The plasmid-encoded RepA protein of Bifidobacterium mongoliense poses a problem of mixed chemistry. Its binding site spreads over helices and loops where aromatic and aliphatic side chains lie among charged and polar ones, so a binder must cover greasy surface without stranding groups that need hydrogen bonds. All structures and binding effects here are evaluated by computer, and none is measured.

Target sequence: MLLTNTNPLVKGRSRGQDLDLYTWLNARNYSLIHSPSRQTSPITWQQLANQFGNTYGRLDNFIRRFKSSLNNVRMVWPDLNVEIIDGQGIILHRSKRSVTAKRKPTGK

Starting minibinder, the first parent sequence: MSEEERKKVKAFKKLMDAEIKRVAKNPEFMPDLSREIRRKFRELFGGYDSFYLMKLLGKLEEEEEQ

Folding the sequences together gives this model.
Amino acid sequence: MLLTNTNPLVKGRSRGQDLDLYTWLNARNYSLIHSPSRQTSPITWQQLANQFGNTYGRLDNFIRRFKSSLNNVRMVWPDLNVEIIDGQGIILHRSKRSVTAKRKPTGK
Amino acid sequence: MSEEERKKVKAFKKLMDAEIKRVAKNPEFMPDLSREIRRKFRELFGGYDSFYLMKLLGKLEEEEEQ
């Protein structure tokens, strides 16, 4: 708890942005887990910027913010497997989910 | 985590799990619905940082799985 309170990136400016990325990554990984595909096609930085609503058009600022948010997600999802293709974008690989990926029957 | 905090995290997790399933049906679908997730986050948690909330969500799921 004190770790999150000392992180200057969360002082009111990161509200919900990391959560958007976390939600999207879980959804894409859910699709990968339930399909024969082990990874996505490459997703360009411009495609990501369009999808996450980067209205300023400064792609380098978006990439920096995206990488910062991705680092935050990795801290709570250590098995997350995202490949960064420098200058181009990312590839999402099938990842062992955070704790929410474990689905167990109620009659274990 | 307090009993009141746990109840709030459970309510939020239910919302988030529903949104994950909707987005997963169409992987290109952007989370316009995440506006509702952010609104509910602000409503229930009143300034919690999103990183701490993600940790609580993970911890809650572990506890529910035993």
């Amino acid at each position: 708890m004190l770790l999150t309170n000392t992180n200057p990136l969360v002082k009111g400016r990161s509200r919900g942005q990391d959560l958007d990325l976390y939600t999207w990554l879980n959804a894409r990984n859910y699709s990968l887990i339930h399909s024969p595909s082990r990874q996505t096609s490459p997703i360009t930085w411009q495609q990501l910027a369009n999808q996450f609503g980067n209205t300023y058009g400064r792609l380098d600022n978006f990439i920096r913010r995206f990488k910062s948010s991705l680092n935050n997600v990795r801290m709570v999802w250590p098995d997350l497997n995202v490949e960064i293709i420098d200058g181009q974008g990312i590839i999402l690989h099938r990842s062992k989910r955070s704790v929410t990926a474990k689905r167990k029957p109620t009659g274990k | 985590m307090s009993e009141e905090e746990r109840k709030k995290v459970k309510a939020f997790k239910k919302l988030m799990d529903a949104e994950i399933k909707r987005v997963a049906k169409n992987p290109e679908f952007m989370p316009d619905l995440s506006r509702e997730i952010r609104r509910k986050f602000r409503e229930l948690f009143g300034g919690y940082d999103s990183f701490y909330l993600m940790k609580l969500l993970g911890k809650l799921e572990e506890e529910e799985e035993q």

## Variant 1: L33→F

Binder L33, in the loop between helices 1 and 2, has no stable contact with the target. L33→F is classified as affinity-neutral in the prediction. The ring rests against target D20, but the pose moves and binder S34 loses its hydrogen bond to that aspartate, so gain and loss may cancel.

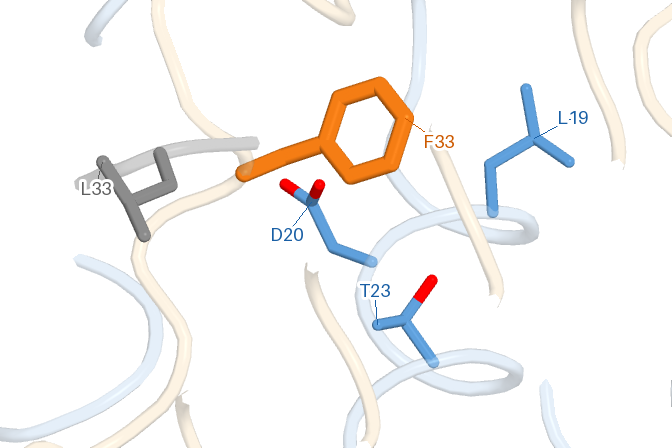
L33→F near target L19, D20 and T23, with the old side chain gray, the new one orange and target residues blue. Here and below, any dashes link polar atoms that lie close in one sampled model; the text goes by what most predictions agree on, which may be fewer bonds.

## Variant 2: M54→K

M54, on binder helix 3, lies against target D18, Y22 and V76. Relative to the parent sequence, M54→K gives a predicted equivalent binder. In a shifted pose, the lysine hydrogen-bonds to target N72 and touches M75 and V76. Binder D17 gains a salt bridge to target R97, while binder F51 leaves N72 and M75, which looks like an even trade.

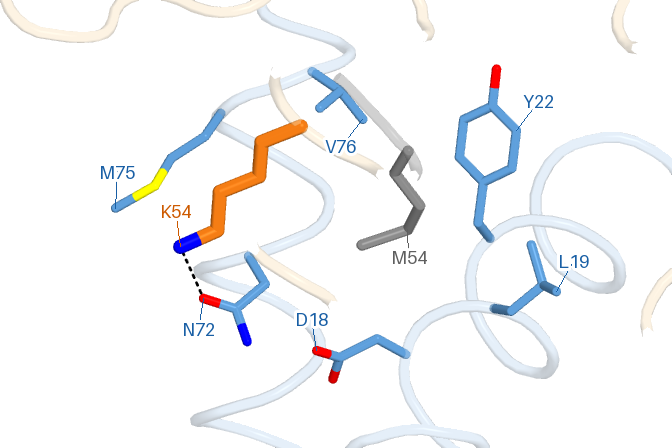
M54→K with target D18, Y22, N72, M75 and V76.

## Variant 3: P31→M

Binder loop residue P31 makes no lasting target contact. The predicted consequence of P31→M is preserved binding. The pose changes, and the methionine only grazes target Q51, F52 and G53, probably burying too little surface to matter.

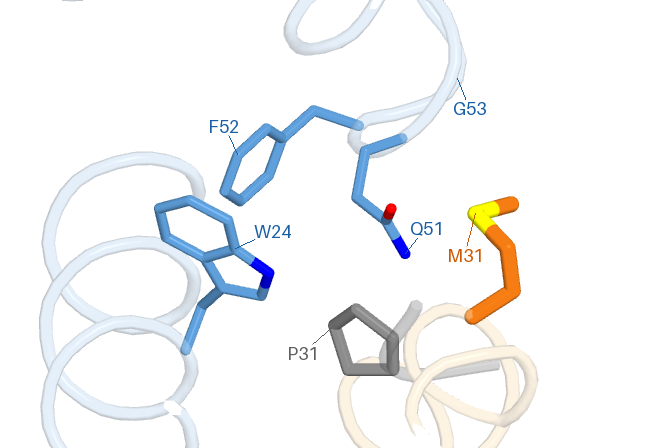
P31→M with target W24, Q51, F52 and G53.

## Variant 4: I20→M + V23→L + F51→Y

On binder helix 1, I20 contacts target N26 and A27, and V23 contacts A27. F51, on helix 3, covers target N72, M75 and V76. The combination seems to hurt predicted binding, and no reliable pose emerges. Longer side chains may crowd A27, or the hydroxyl may suit the greasy patch poorly, but the effects cannot be separated.

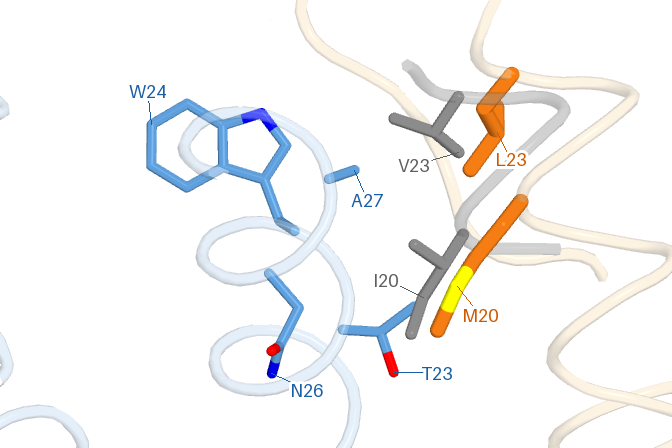
I20→M + V23→L laid onto the parent pose, with target T23, W24, N26 and A27.

## Variant 5: P27→E

Binder loop residue P27 leans on target R28 and hydrogen-bonds to it through the backbone. For P27→E, computed affinity shows no real departure from the parent sequence. The pose shifts, the glutamate finds no steady partner despite the arginine, and binder S34 releases target D20. These contacts appear dispensable.

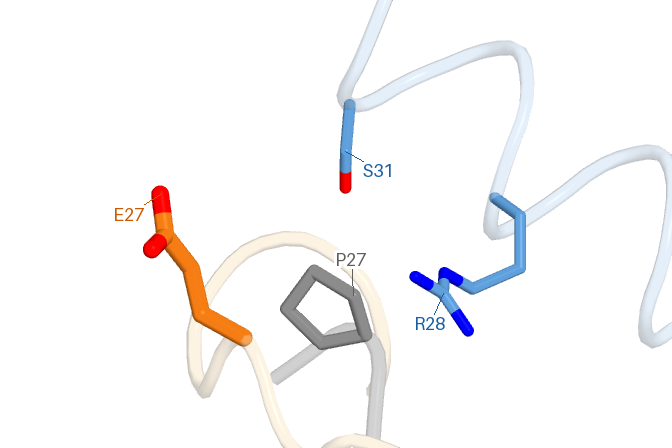
P27→E with target R28 and S31.

## Variant 6: I37→Y

I37, on binder helix 2, touches target L19. I37→Y is classified as strongly affinity-enhancing in the prediction. The tyrosine both packs against target T23 and hydrogen-bonds to it, a good match for threonine's methyl and hydroxyl groups. The binder loop also gains contacts, F29 with target Q47 and M30 with I43 and Q47. Together these apparently outweigh losing the bond from binder S34 to target D20 and the contact of binder F51 with target N72. This variant becomes the parent sequence.

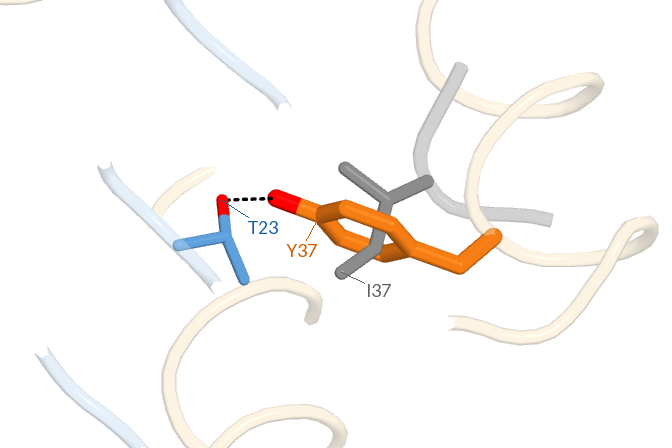
I37→Y with target T23.

## Variant 7: D32→P

In the current parent, binder loop residue D32 hydrogen-bonds to target Q51. Relative to that parent, D32→P gives a predicted poorer binder. Proline only brushes Q51, and binder F29 and M30 lose target Q47, with M30 also leaving L48. The aspartate's bond may help hold the whole loop against the target.

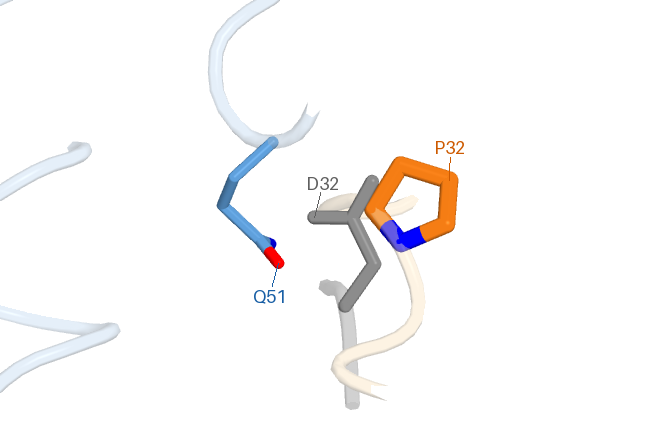
D32→P with target Q51.

## Variant 8: D49→F

D49, in the binder loop before helix 3, only skims target V10 and R13. The predicted consequence of D49→F is weakened binding. The ring reaches target D18, Y22, N72, V73 and V76, but the pose shifts and binder M30 comes away from target I43, Q47 and L48. The new hydrophobic contacts seem to come at the expense of a more useful set.

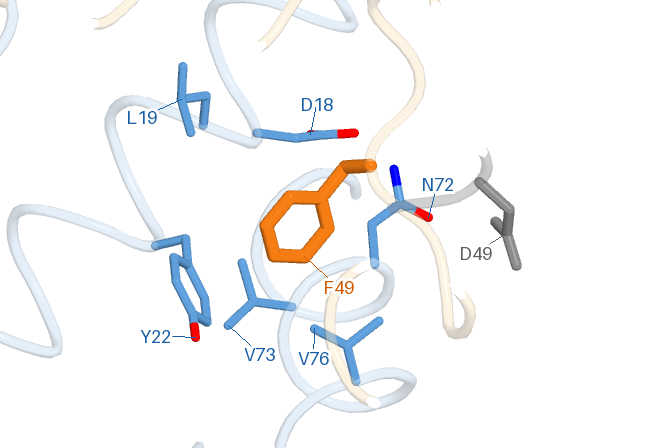
D49→F with target D18, L19, Y22, N72, V73 and V76.

## Variant 9: E19→L

E19, on binder helix 1, is in faint contact with target T23. E19→L seems to hurt predicted binding badly, leaving no dependable pose. So light a contact does not explain the size of the loss.

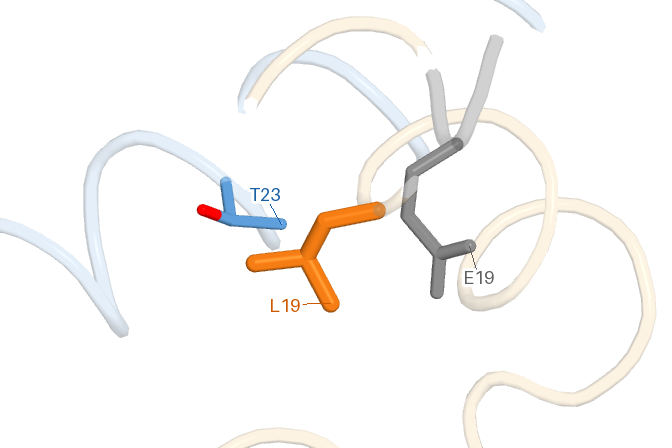
E19→L with target T23.

## Variant 10: V23→M + F29→Q + D49→N

Binder V23 sits on target A27, F29 lies across S41, I43 and Q47, and D49 skims V10 and R13. Computed affinity for this combination shows a large decline from the parent sequence. In an altered pose, M23 contacts target T23 and A27 and N49 contacts V10, while Q29 merely grazes R28. Binder P31 also loses a backbone hydrogen bond to target W24. Removing the loop's aromatic ring is a plausible cause, though it is not tested alone.

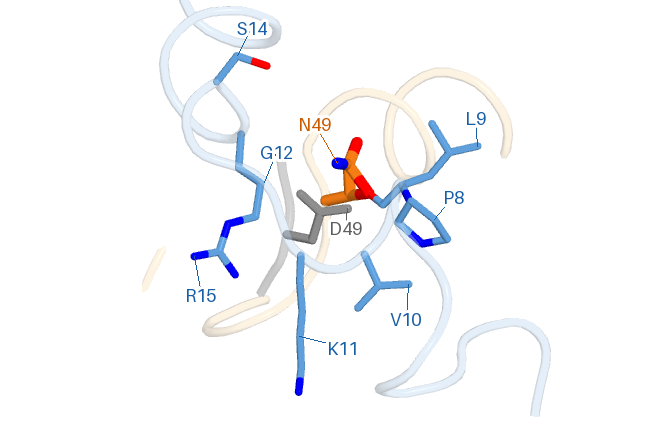
D49→N with target residues including V10, S14 and R15.

## Variant 11: D32→G + F51→L + E64→A

Binder D32 bonds to target Q51, F51 covers M75 and V76, and E64 on helix 3 has no regular partner. The set is classified as affinity-reducing in the prediction. Glycine hardly reaches Q51, leucine keeps only M75, and alanine makes no steady contact. Binder F29 again leaves target Q47, as with D32→P, which fits a loosened loop, although the smaller side chain at 51 may contribute.

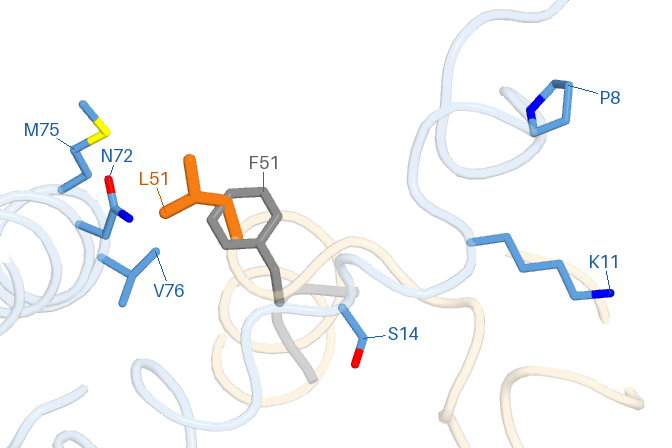
F51→L with target residues including N72, M75 and V76.

## Variant 12: D49→K + E61→Y + E64→Y

Binder D49 lies lightly against target V10 and R13, E61 on helix 3 touches V99 and T100, and E64 has no steady contact. Relative to the parent sequence, the combination gives a much poorer predicted binder, with no trustworthy pose. Removing three acids and adding a lysine could be unfavorable near this arginine- and lysine-rich surface, but no single mutation can be blamed.

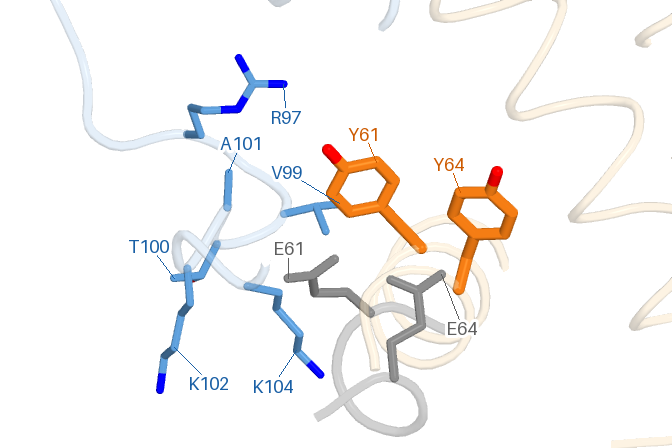
E61→Y + E64→Y laid onto the parent pose, with target R97, V99, T100, K102 and K104.

## Variant 13: K21→I + Y37→N + R38→K

K21 on binder helix 1 contacts target Y30. On helix 2, Y37 bonds to target T23 and R38 forms a salt bridge with D20. The predicted consequence of the combination is greatly weakened binding, and the complex cannot be modelled with confidence. Asparagine is probably too short to replace the tyrosine, in keeping with variant 6, though the other mutations may share the cost.

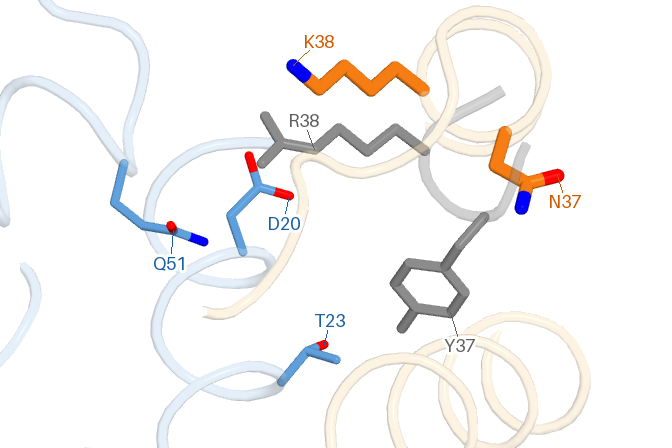
Y37→N + R38→K with target D20, T23 and Q51.

## Variant 14: M16→Y + P31→E + E61→L

M16 on binder helix 1 rests on target Y22 and T23. Binder P31 now touches target R28 and makes backbone hydrogen bonds to W24 and Q51, while E61 touches V99 and T100. These mutations seem to hurt predicted binding severely. The pose moves and all three new side chains make only glancing contact. Binder F12 leaves target L19, and M30 leaves I43 and Q47. P31, replaceable in variant 3, may matter more now that the loop is engaged, but this variant does not isolate it.

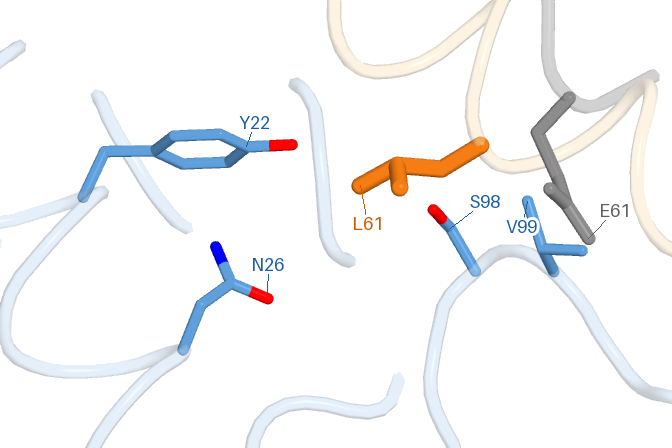
E61→L with target Y22, N26, S98 and V99.

## Variant 15: S50→E

S50, at the start of binder helix 3, hydrogen-bonds to the backbone of target R15. For S50→E, computed affinity shows an improvement over the parent sequence. The glutamate bonds to the backbone of target G16, Q17, D18 and L19, where a helix begins. A helix's first turn exposes amide NH groups, so the carboxylate probably caps it. That seems to outweigh the like charge of nearby D18 and the loss of binder F51's contact with target V76. S50→E is carried forward.

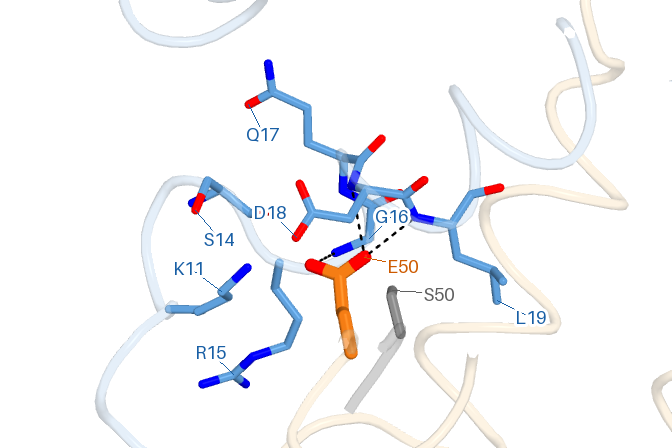
S50→E with target R15, G16, Q17, D18 and L19.

## Variant 16: M16→F + E28→D + E61→M

Binder M16 lies on target Y22 and T23, loop residue E28 has no stable contact, and E61 touches V99. The set is classified as affinity-enhancing in the prediction. F16 keeps both partners, D28 remains free, and M61 turns to target Y22. Binder L57 also reaches Y22, M54 gains L19 while losing V73, and F51 regains V76. Fuller nonpolar packing around Y22 is a likely reason, although no one mutation can take the credit, and Y16 and L61 appeared together in a much poorer variant. All three mutations enter the parent sequence.

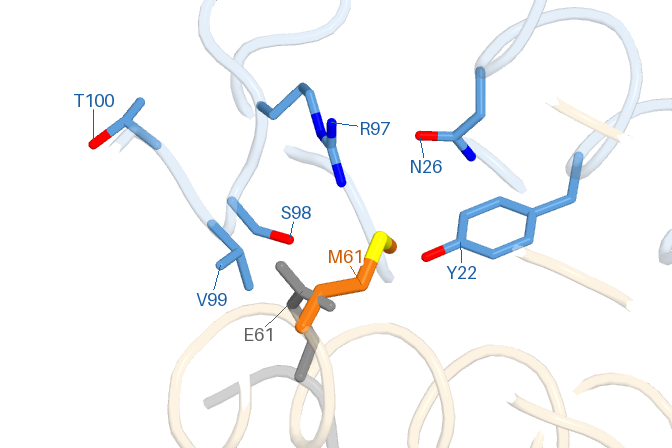
E61→M with target Y22, N26, R97 and V99.

## Variant 17: D32→P + L33→F + F41→K

Binder D32 bonds to target Q51, L33 now contacts D20, T23 and W24, and F41 on helix 2 covers G16 and L19. Relative to the parent sequence, the combination gives a far poorer predicted binder. K41 keeps L19 and forms a salt bridge with D20, but the pose shifts, P32 scarcely meets Q51 and F33 lacks the W24 contact. Binder P31 loses target W24 and R28, and E50 loses its bond to G16. D32→P is already unfavorable alone, and the salt bridge apparently cannot make up for the disrupted loop.

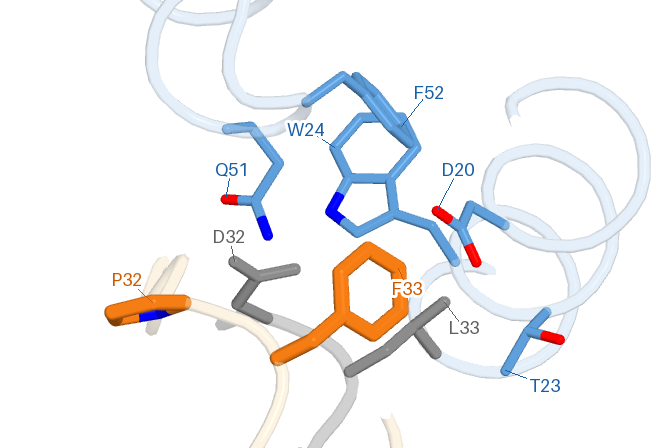
D32→P + L33→F with target D20, T23, W24, Q51 and F52.

## What the target asks of a binder

The best design is variant 16, which carries M16→F + E28→D + I37→Y + S50→E + E61→M. It is predicted to bind far better than the start, with a confidently modelled interface.

Final sequence: MSEEERKKVKAFKKLFDAEIKRVAKNPDFMPDLSREYRRKFRELFGGYDEFYLMKLLGKLMEEEEQ

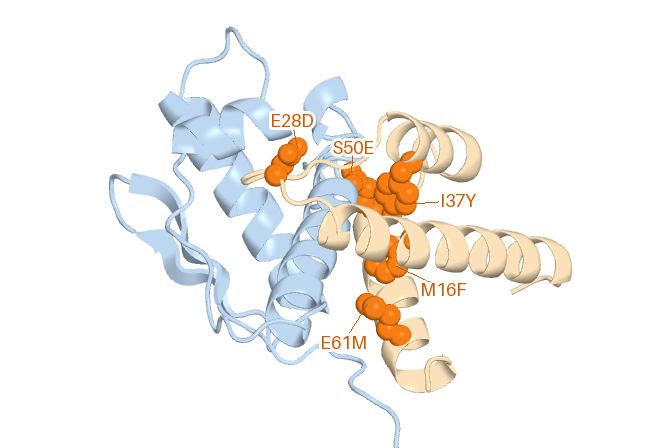
The final complex, with the target pale blue, the binder pale orange and side chains that differ from the start as orange spheres.

The predictions favor nonpolar cover along the target helix bearing L19, Y22 and A27. Binder F12, F41 and M54 meet L19, while F16, M54, L57 and M61 surround Y22, and I20 and V23 sit on A27. Nearby, binder F51 covers target M75 and V76.

The best-supported individual choices are tyrosine at binder position 37, packing and hydrogen-bonding with target T23, and glutamate at 50, bonding to the target backbone from G16 to L19. In the final model, salt bridges also join binder R42 to target D20 and binder E65 to target R97.

The predictions further favor an intact binder loop, with hydrophobic F29 and M30 against the region of target Q47, P31 against W24 and R28, and aspartate at 32 bonded to Q51. They disfavor proline at 32, leucine at 19 and phenylalanine at 49, and more generally any new contact that pulls this loop away from the target.